The antibody Fv covered a patch of the pyocin activator protein PrtN made mostly of loops, one near the N terminus and one in the middle of the chain, with a helix alongside.

Target sequence: MGKKQKGAYSVSTLLTRKEAAARLGITVMTLDAERSSGHLAYIQRKPGGKVWITEEAIAEYLARATHPARPELRRVKSLATRI

Starting design: VH: QVQLQQSGPELVRPGVSVKISCKGSGYTFTFYPIHWVKQSHAKSLEWIGVFYPALGDTNYNQKFKGRATMTVDKSSSTAYMELARLTSEDSAIYYCARDSPGARGIHALGYWGQGTSVTVSS VL: DIVLTQSPASLAVSLGQRATISCRASESLLYDDKNYLNWFQQKPGQPPKLLISAASNLESGVPARFIGSGSGTDFSLNIHPVEEDDTAMYFCQQNLDDPWTFGGGTKLEIK

Computed backbone of the complex, before any changes:
């Protein structure tokens, strides 16, 4: 957890990579792939530094996963081709 | 569409402070840090620092530490940068900029405000 | 602080030819097989525009005639073929270590 801005500033609830992966029911490797592809928002201050994922980021990631399935998604082989 | 809208031009006297705003829209404000950059000549760019809205913390360029204060109001998706004890050398255009995902997880400053001109005159 | 030295400070290039802009870093920008060096274009009255991240990654919406290359301490931006719209200032910038720093800029003019 970083330094707080003074006053009544509220800090987001933060998860580590392991905690986020557990929350999503995926491996840390899969979580890292979702981060580098841009599907999961994260915070990292410097290269090689600690990674944080906010509760908000988890919620928005899950919300995209739960939106209506499109008919073309069910017919597209790209799930099997690892896009 | 990601937008960063900055406050208007400032004309101030030496010794006072100025506070510049940067309102973010078109994205989830807490997902991305906000950077501040000074351009004192058409060519010379200096990084002032970064604010992480989710963390509520900052990292300042040592050159500006003690004079620059970066804050955020999450409810309005607005970042602020206050610069104190102004001199003529602080006359510049000040930009806010947002990180964006780069290739292989490298972040770069992909979105910029329009800039805020600050003129310090005696 | 990591110092970035750009050369030349300015250049004039004929329409359709190649422009080459160099950026040399005082320390290696290579970490974990990634080069933390970015290129920006800036036209008068506008903010900087990101062209290339990670030394060679072309940003979305940027024409393929912009080619970033190099590694470690020596980087270049090549523009070929140069078009009239390329008249601008160009900056390299490193984001490996705090404080983030910019090169001194290169002014490109089209003859």

Heavy and light chain residues carry the prefixes H: and L:, target residues carry none, and numbering is sequential along each chain. All structures and binding outcomes here were predicted, not measured.

At the start, CDR-H2 lay against Y9, S12, L14, I43 and R45, and CDR-H1 against A41 and the helix bearing E56, A57 and E60. CDR-H3 met Y42, while the light chain covered P47 and G48.

## Candidate 1

Relative to the starting design, H:P53L with L:Y31N made the predicted interaction much weaker. H:L53 kept the backbone hydrogen bond to Y9, and L:N31 still touched P47 but not G48. H:F31 also lost A41, and H:Y52 lost I43. Removing the rigid proline may have loosened CDR-H2, though neither mutation was tested alone.

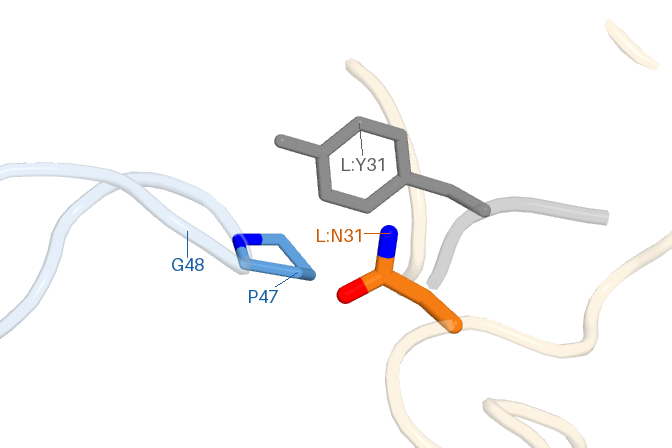
L:Y31N beside P47 and G48, with the old side chain gray, the new one orange and target residues blue. Dashes in these pictures mark polar contacts in a single prediction; some don't hold up in repeat predictions, and the text doesn't count them.

## Candidate 2

H:L55M and L:L96G together disfavored binding in the model. Methionine kept the leucine's contacts with L14 and I43 and also reached R45 and W52, while glycine left little contact with P47. Uncovering that nonpolar ring perhaps cost more than the methionine gained.

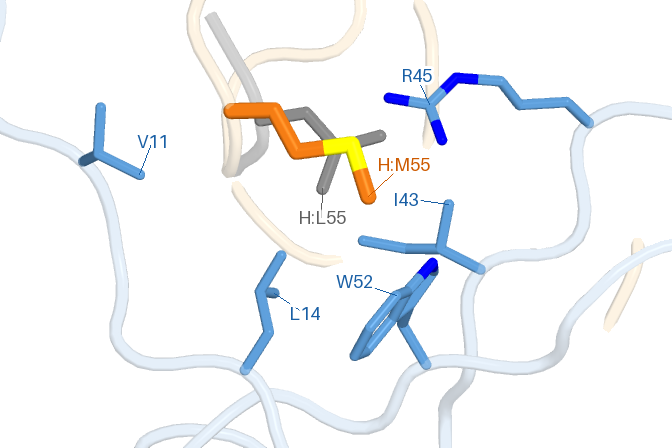
H:L55M among L14, I43, R45 and W52.

## Candidate 3

With H:L55I and H:G56L installed, the binder was predicted to be far inferior, and it could not be placed reliably. H:L55 had rested against L14 and I43, and H:G56 had just grazed Q5 and Y9. Branching next to the backbone, or bulk in place of glycine, may have distorted the loop.

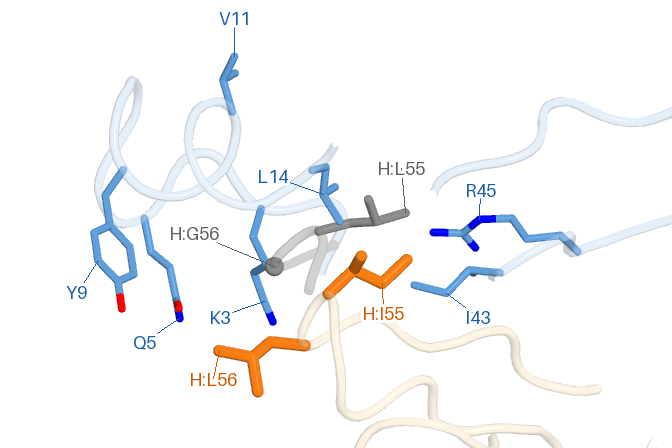
H:L55I and H:G56L near Q5, Y9, L14 and I43.

## Candidate 4

The variant carrying H:H107F and L:Y31K was expected to bind more strongly. Phenylalanine stayed against Y42, although the hydrogen bonds to that tyrosine from H:H107 and the H:G105 backbone disappeared. Lysine kept P47 and gave up G48. A nonpolar ring may suit Y42, but the contacts offered no clear explanation for the gain. Both mutations entered the running best.

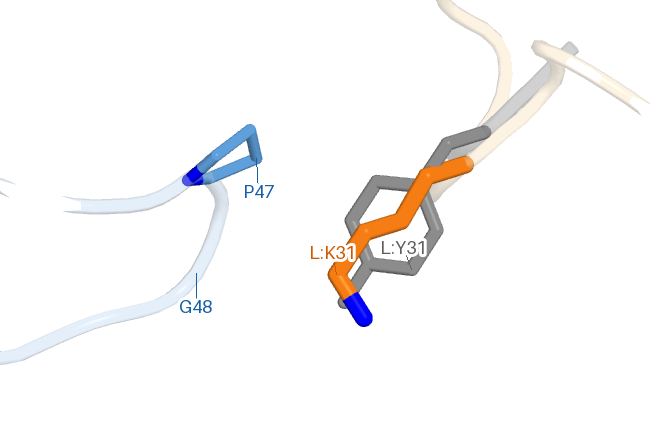
L:Y31K beside P47 and G48.

## Candidate 5

With H:T30S and H:G56D in place, predicted binding was much worse, and no dependable complex emerged. In the running best, H:T30 hydrogen-bonded to E56, and H:G56 paired its backbone with that of Q5. Serine retains a hydroxyl, so the loss of glycine seemed the likelier cause.

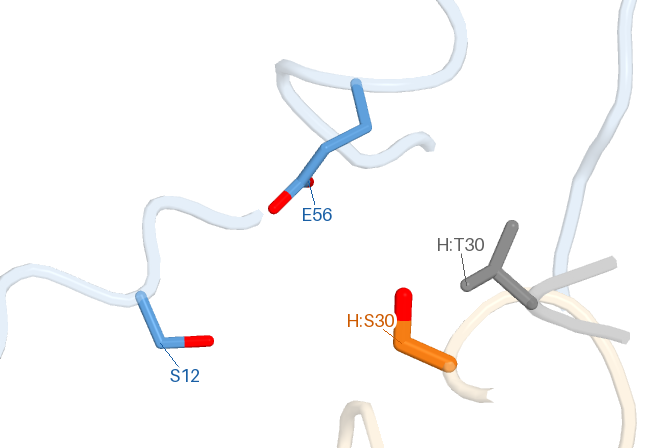
H:T30S near S12 and E56.

## Candidate 6

The computed affinity of the variant with H:F51N and H:D57T was far below that of the running best, and its position on the target was uncertain. H:F51 had leaned on Q5 and Y9, and H:D57 had formed a salt bridge with R45. Losing an aromatic surface and a complementary charge together was presumably too much.

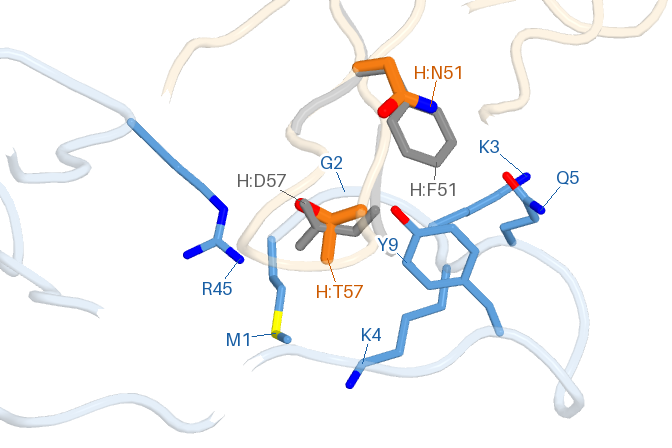
H:D57T and H:F51N, laid onto the earlier design's pose, near Q5, Y9 and R45.

## Candidate 7

Relative to the running best, H:F31L with H:Y52T strengthened the predicted interaction. Leucine held A41, E56 and A57 but not E60, threonine held I43 but not R45, and H:L55 slipped off I43. Leucine may fit better against the helix, though these lost contacts did not themselves explain an improvement. Both mutations were carried forward.

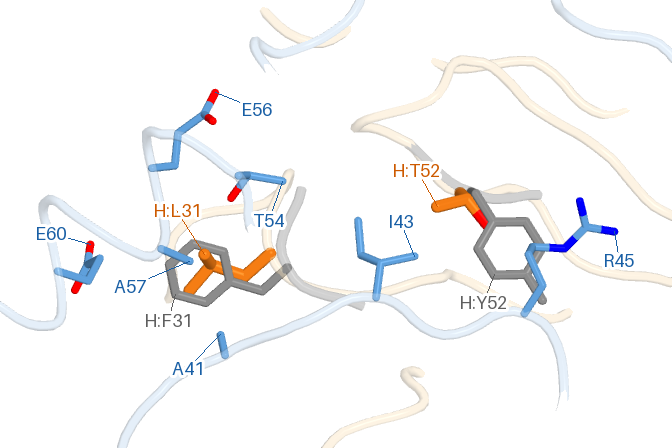
H:F31L and H:Y52T among A41, I43, R45, E56, A57 and E60.

## Candidate 8

L:D32P and L:Y36H, both in CDR-L1, disfavored modelled binding. L:D32 had only brushed G48, and proline made no lasting contact. Histidine met P47 as tyrosine had, but L:K31 and L:L96 both lost it, suggesting that the light chain's cradle around P47 had opened.

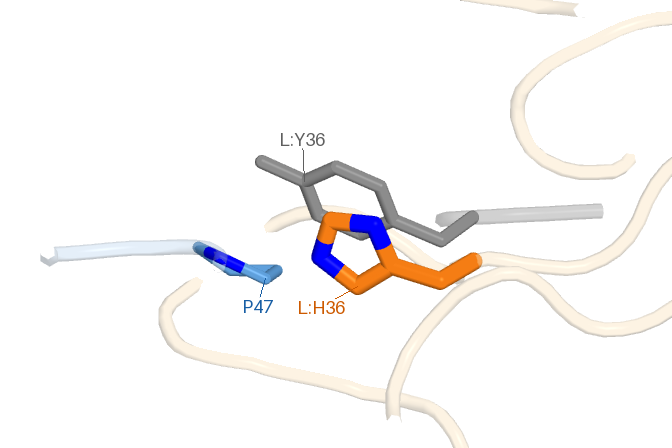
L:Y36H against P47.

## Candidate 9

With H:L31Y and H:T58V installed, the binder was modelled as far inferior, with no trustworthy placement. H:L31 had contacted A41, E56 and A57, while H:T58 had hydrogen-bonded to the backbone of G2 and K3. Valine lacks threonine's hydroxyl, and tyrosine might have crowded a site that accepted phenylalanine and leucine; either could have been responsible.

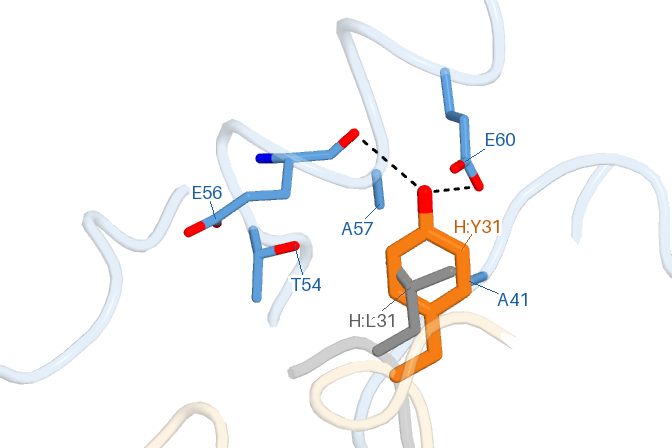
H:L31Y near A41, E56, A57 and E60.

## Candidate 10

The variant with H:F51S and H:G56L was predicted to bind less strongly. Neither new residue held the target, so the packing against Q5 and Y9 and the backbone bond to Q5 were gone. The binder moved, bringing H:L55 onto W52 but breaking the hydrogen bonds from H:T30 to E56, H:P53 to Y9 and H:A54 to S12. CDR-H2 appeared to have lost its register with the N-terminal loop.

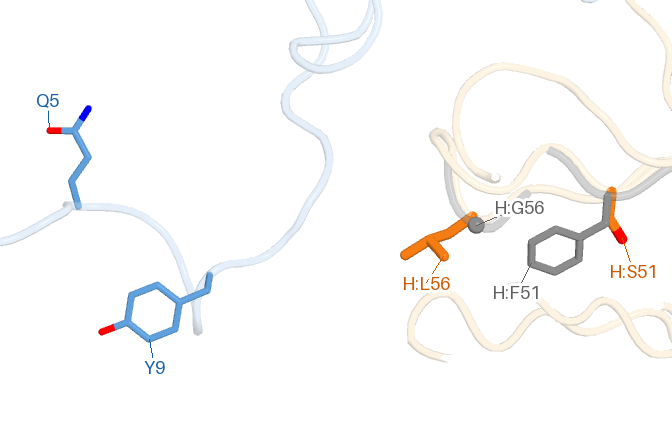
H:G56L and H:F51S near Q5 and Y9.

## Candidate 11

With H:G56S and H:D57E in place, the model indicated worse binding. The backbone bond to Q5 and the salt bridge to R45 both vanished. As the binder resettled, H:L55 gained I43 and W52 and H:N59 gained R45, but H:F51 left Q5 and Y9, and H:T30 left E56. Even serine seemed a poor substitute for glycine, which can adopt backbone angles that strain other residues.

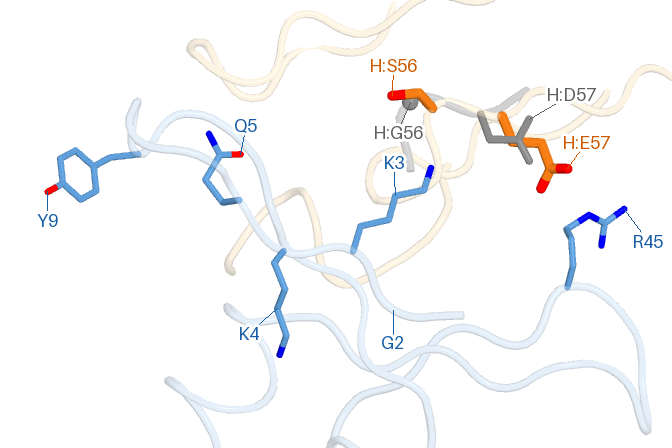
H:D57E and H:G56S near K4, Q5, Y9 and R45.

## Candidate 12

For the variant with H:Y32E and H:D57E, predicted affinity was lower than for the running best. H:E57 traded the salt bridge with R45 for one with K4, while H:V50 and H:N59 came against R45. H:E32 scarcely reached A41, which the tyrosine had covered. A carboxylate was probably ill suited to that nonpolar spot near an acidic helix.

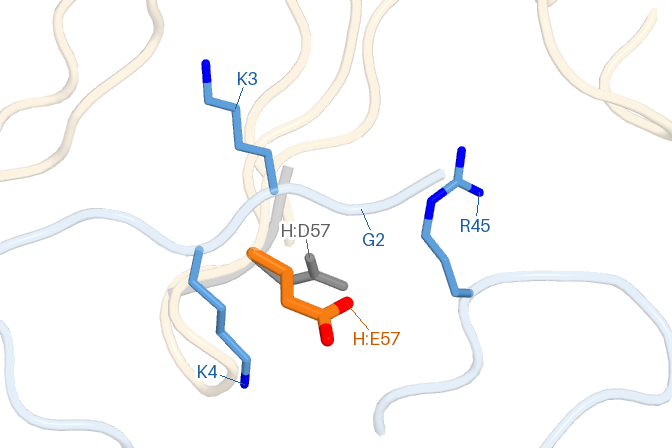
H:D57E near K4 and R45.

## Candidate 13

Relative to the running best, H:D57E with H:G105Y left the predicted interaction about as strong. H:E57 again chose K4 over R45. Where glycine had skimmed S36, S37 and G38, tyrosine lay against R35 and S36 and hydrogen-bonded to the backbone of target D32. The H:G102 backbone also bonded to Y42, but H:T28 lost E56 and H:Y32 lost A41. Gains in CDR-H3 may have been offset in CDR-H1, and the running best stayed unchanged.

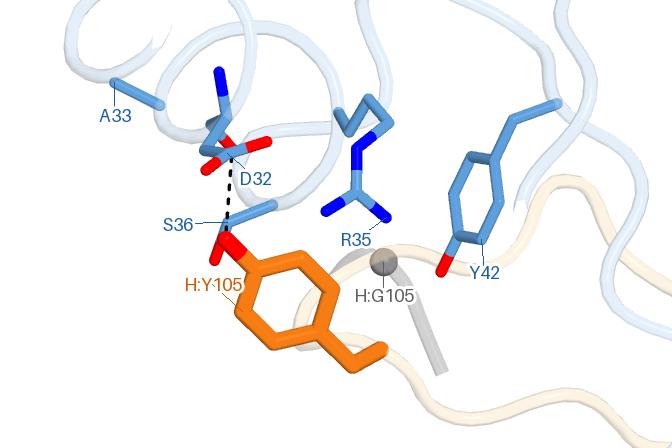
H:G105Y near target D32, R35 and S36, with the old binder laid onto the new pose.

## Candidate 14

H:T52Y and H:D57E, both in CDR-H2, favored binding in the prediction. The restored tyrosine contacted R45 as well as I43, and glutamate now formed salt bridges with both K4 and R45. H:L55 regained I43, and H:K74 added a hydrogen bond to S10. H:E57 had not bridged to R45 alongside H:T52, so the tyrosine may have held the arginine within reach. The reversal also hinted that H:F31L had driven the gain in candidate 7. This pair joined the running best.

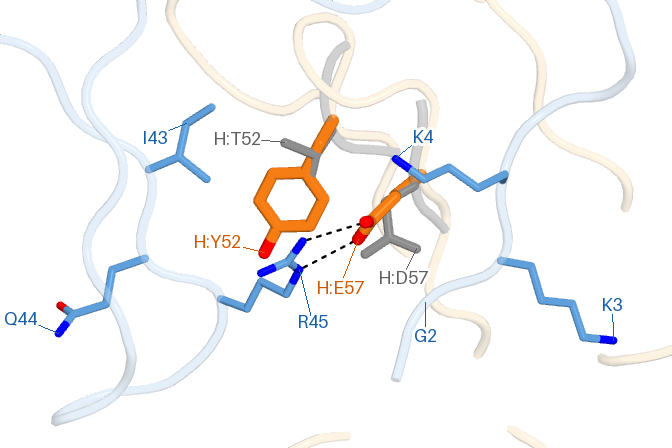
H:D57E and H:T52Y near K4, I43 and R45.

## Candidate 15

With H:A54I and H:G105Q installed, the binder was expected to be far inferior, and its docking became unreliable. H:A54 had paired backbones with S12, whereas H:G105 had only skirted S36, S37 and G38. Since position 105 had accommodated tyrosine, crowding by isoleucine was the more plausible cause.

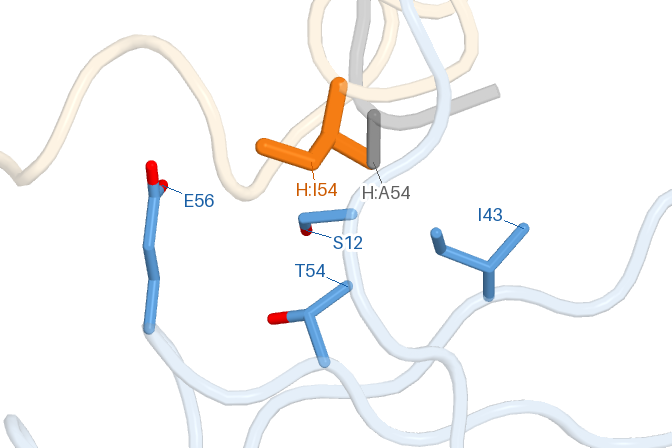
H:A54I near S12, I43, T54 and E56.

## Candidate 16

The variant with H:T30K and H:G56D was computed to bind much less strongly. Lysine turned the hydrogen bond to E56 into a salt bridge, and H:G105 gained a backbone bond to S36. But H:D56 lay against Y9 instead of bonding to Q5, H:F51 lost both those residues, and H:L31 lost A41. The new charge pair apparently could not make up for a disturbed CDR-H2.

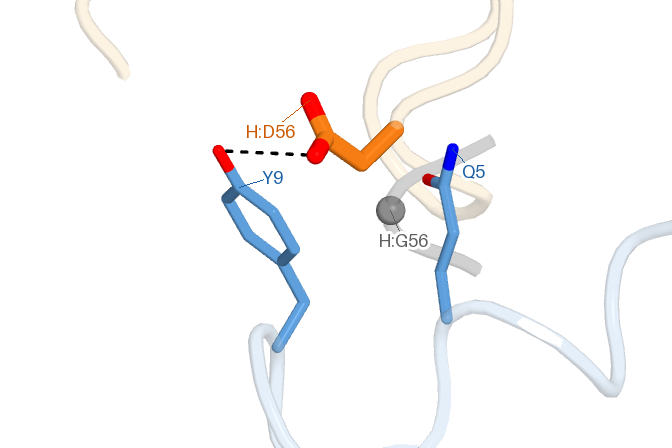
H:G56D near Q5 and Y9.

## The best design and what PrtN wants

Candidate 14 was the best overall, with a confidently modelled interface and far better predicted binding than the start. It carried H:F31L, H:D57E, H:H107F and L:Y31K, with position H:52 back to tyrosine.

Final design: VH: QVQLQQSGPELVRPGVSVKISCKGSGYTFTLYPIHWVKQSHAKSLEWIGVFYPALGETNYNQKFKGRATMTVDKSSSTAYMELARLTSEDSAIYYCARDSPGARGIFALGYWGQGTSVTVSS VL: DIVLTQSPASLAVSLGQRATISCRASESLLKDDKNYLNWFQQKPGQPPKLLISAASNLESGVPARFIGSGSGTDFSLNIHPVEEDDTAMYFCQQNLDDPWTFGGGTKLEIK

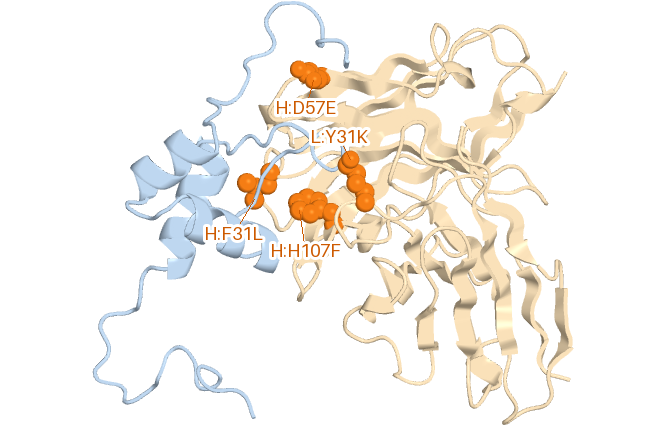
The whole final complex, with the target pale blue, the binder pale orange and side chains that differ from the start as orange spheres.

The predictions favored a CDR-H2 whose backbone could hydrogen-bond along the target's N-terminal loop from K3 to S12, keeping H:P53, a small H:A54, H:G56 and H:T58. Around it, they favored aromatic H:F51 against Q5 and Y9, supported by framework H:V72 and H:K74, and nonpolar H:L55 against L14 and I43. The basic pair K4 and R45 was best served by H:E57 together with H:Y52.

Elsewhere, the preferred designs offered hydroxyls from H:T28 and H:T30 to E60 and E56, H:L31 and H:Y32 over A41, and the H:F107 ring against Y42. They enclosed P47 with L:K31, L:Y36 and L:L96.

Because mutations came in pairs, these individual preferences remained inferences. The most consistent warning was against replacing H:G56, since every candidate that did so had weaker predicted binding. The models also argued against small polar residues at H:51, bulk at H:54, an acid at H:32 and anything that uncovered P47.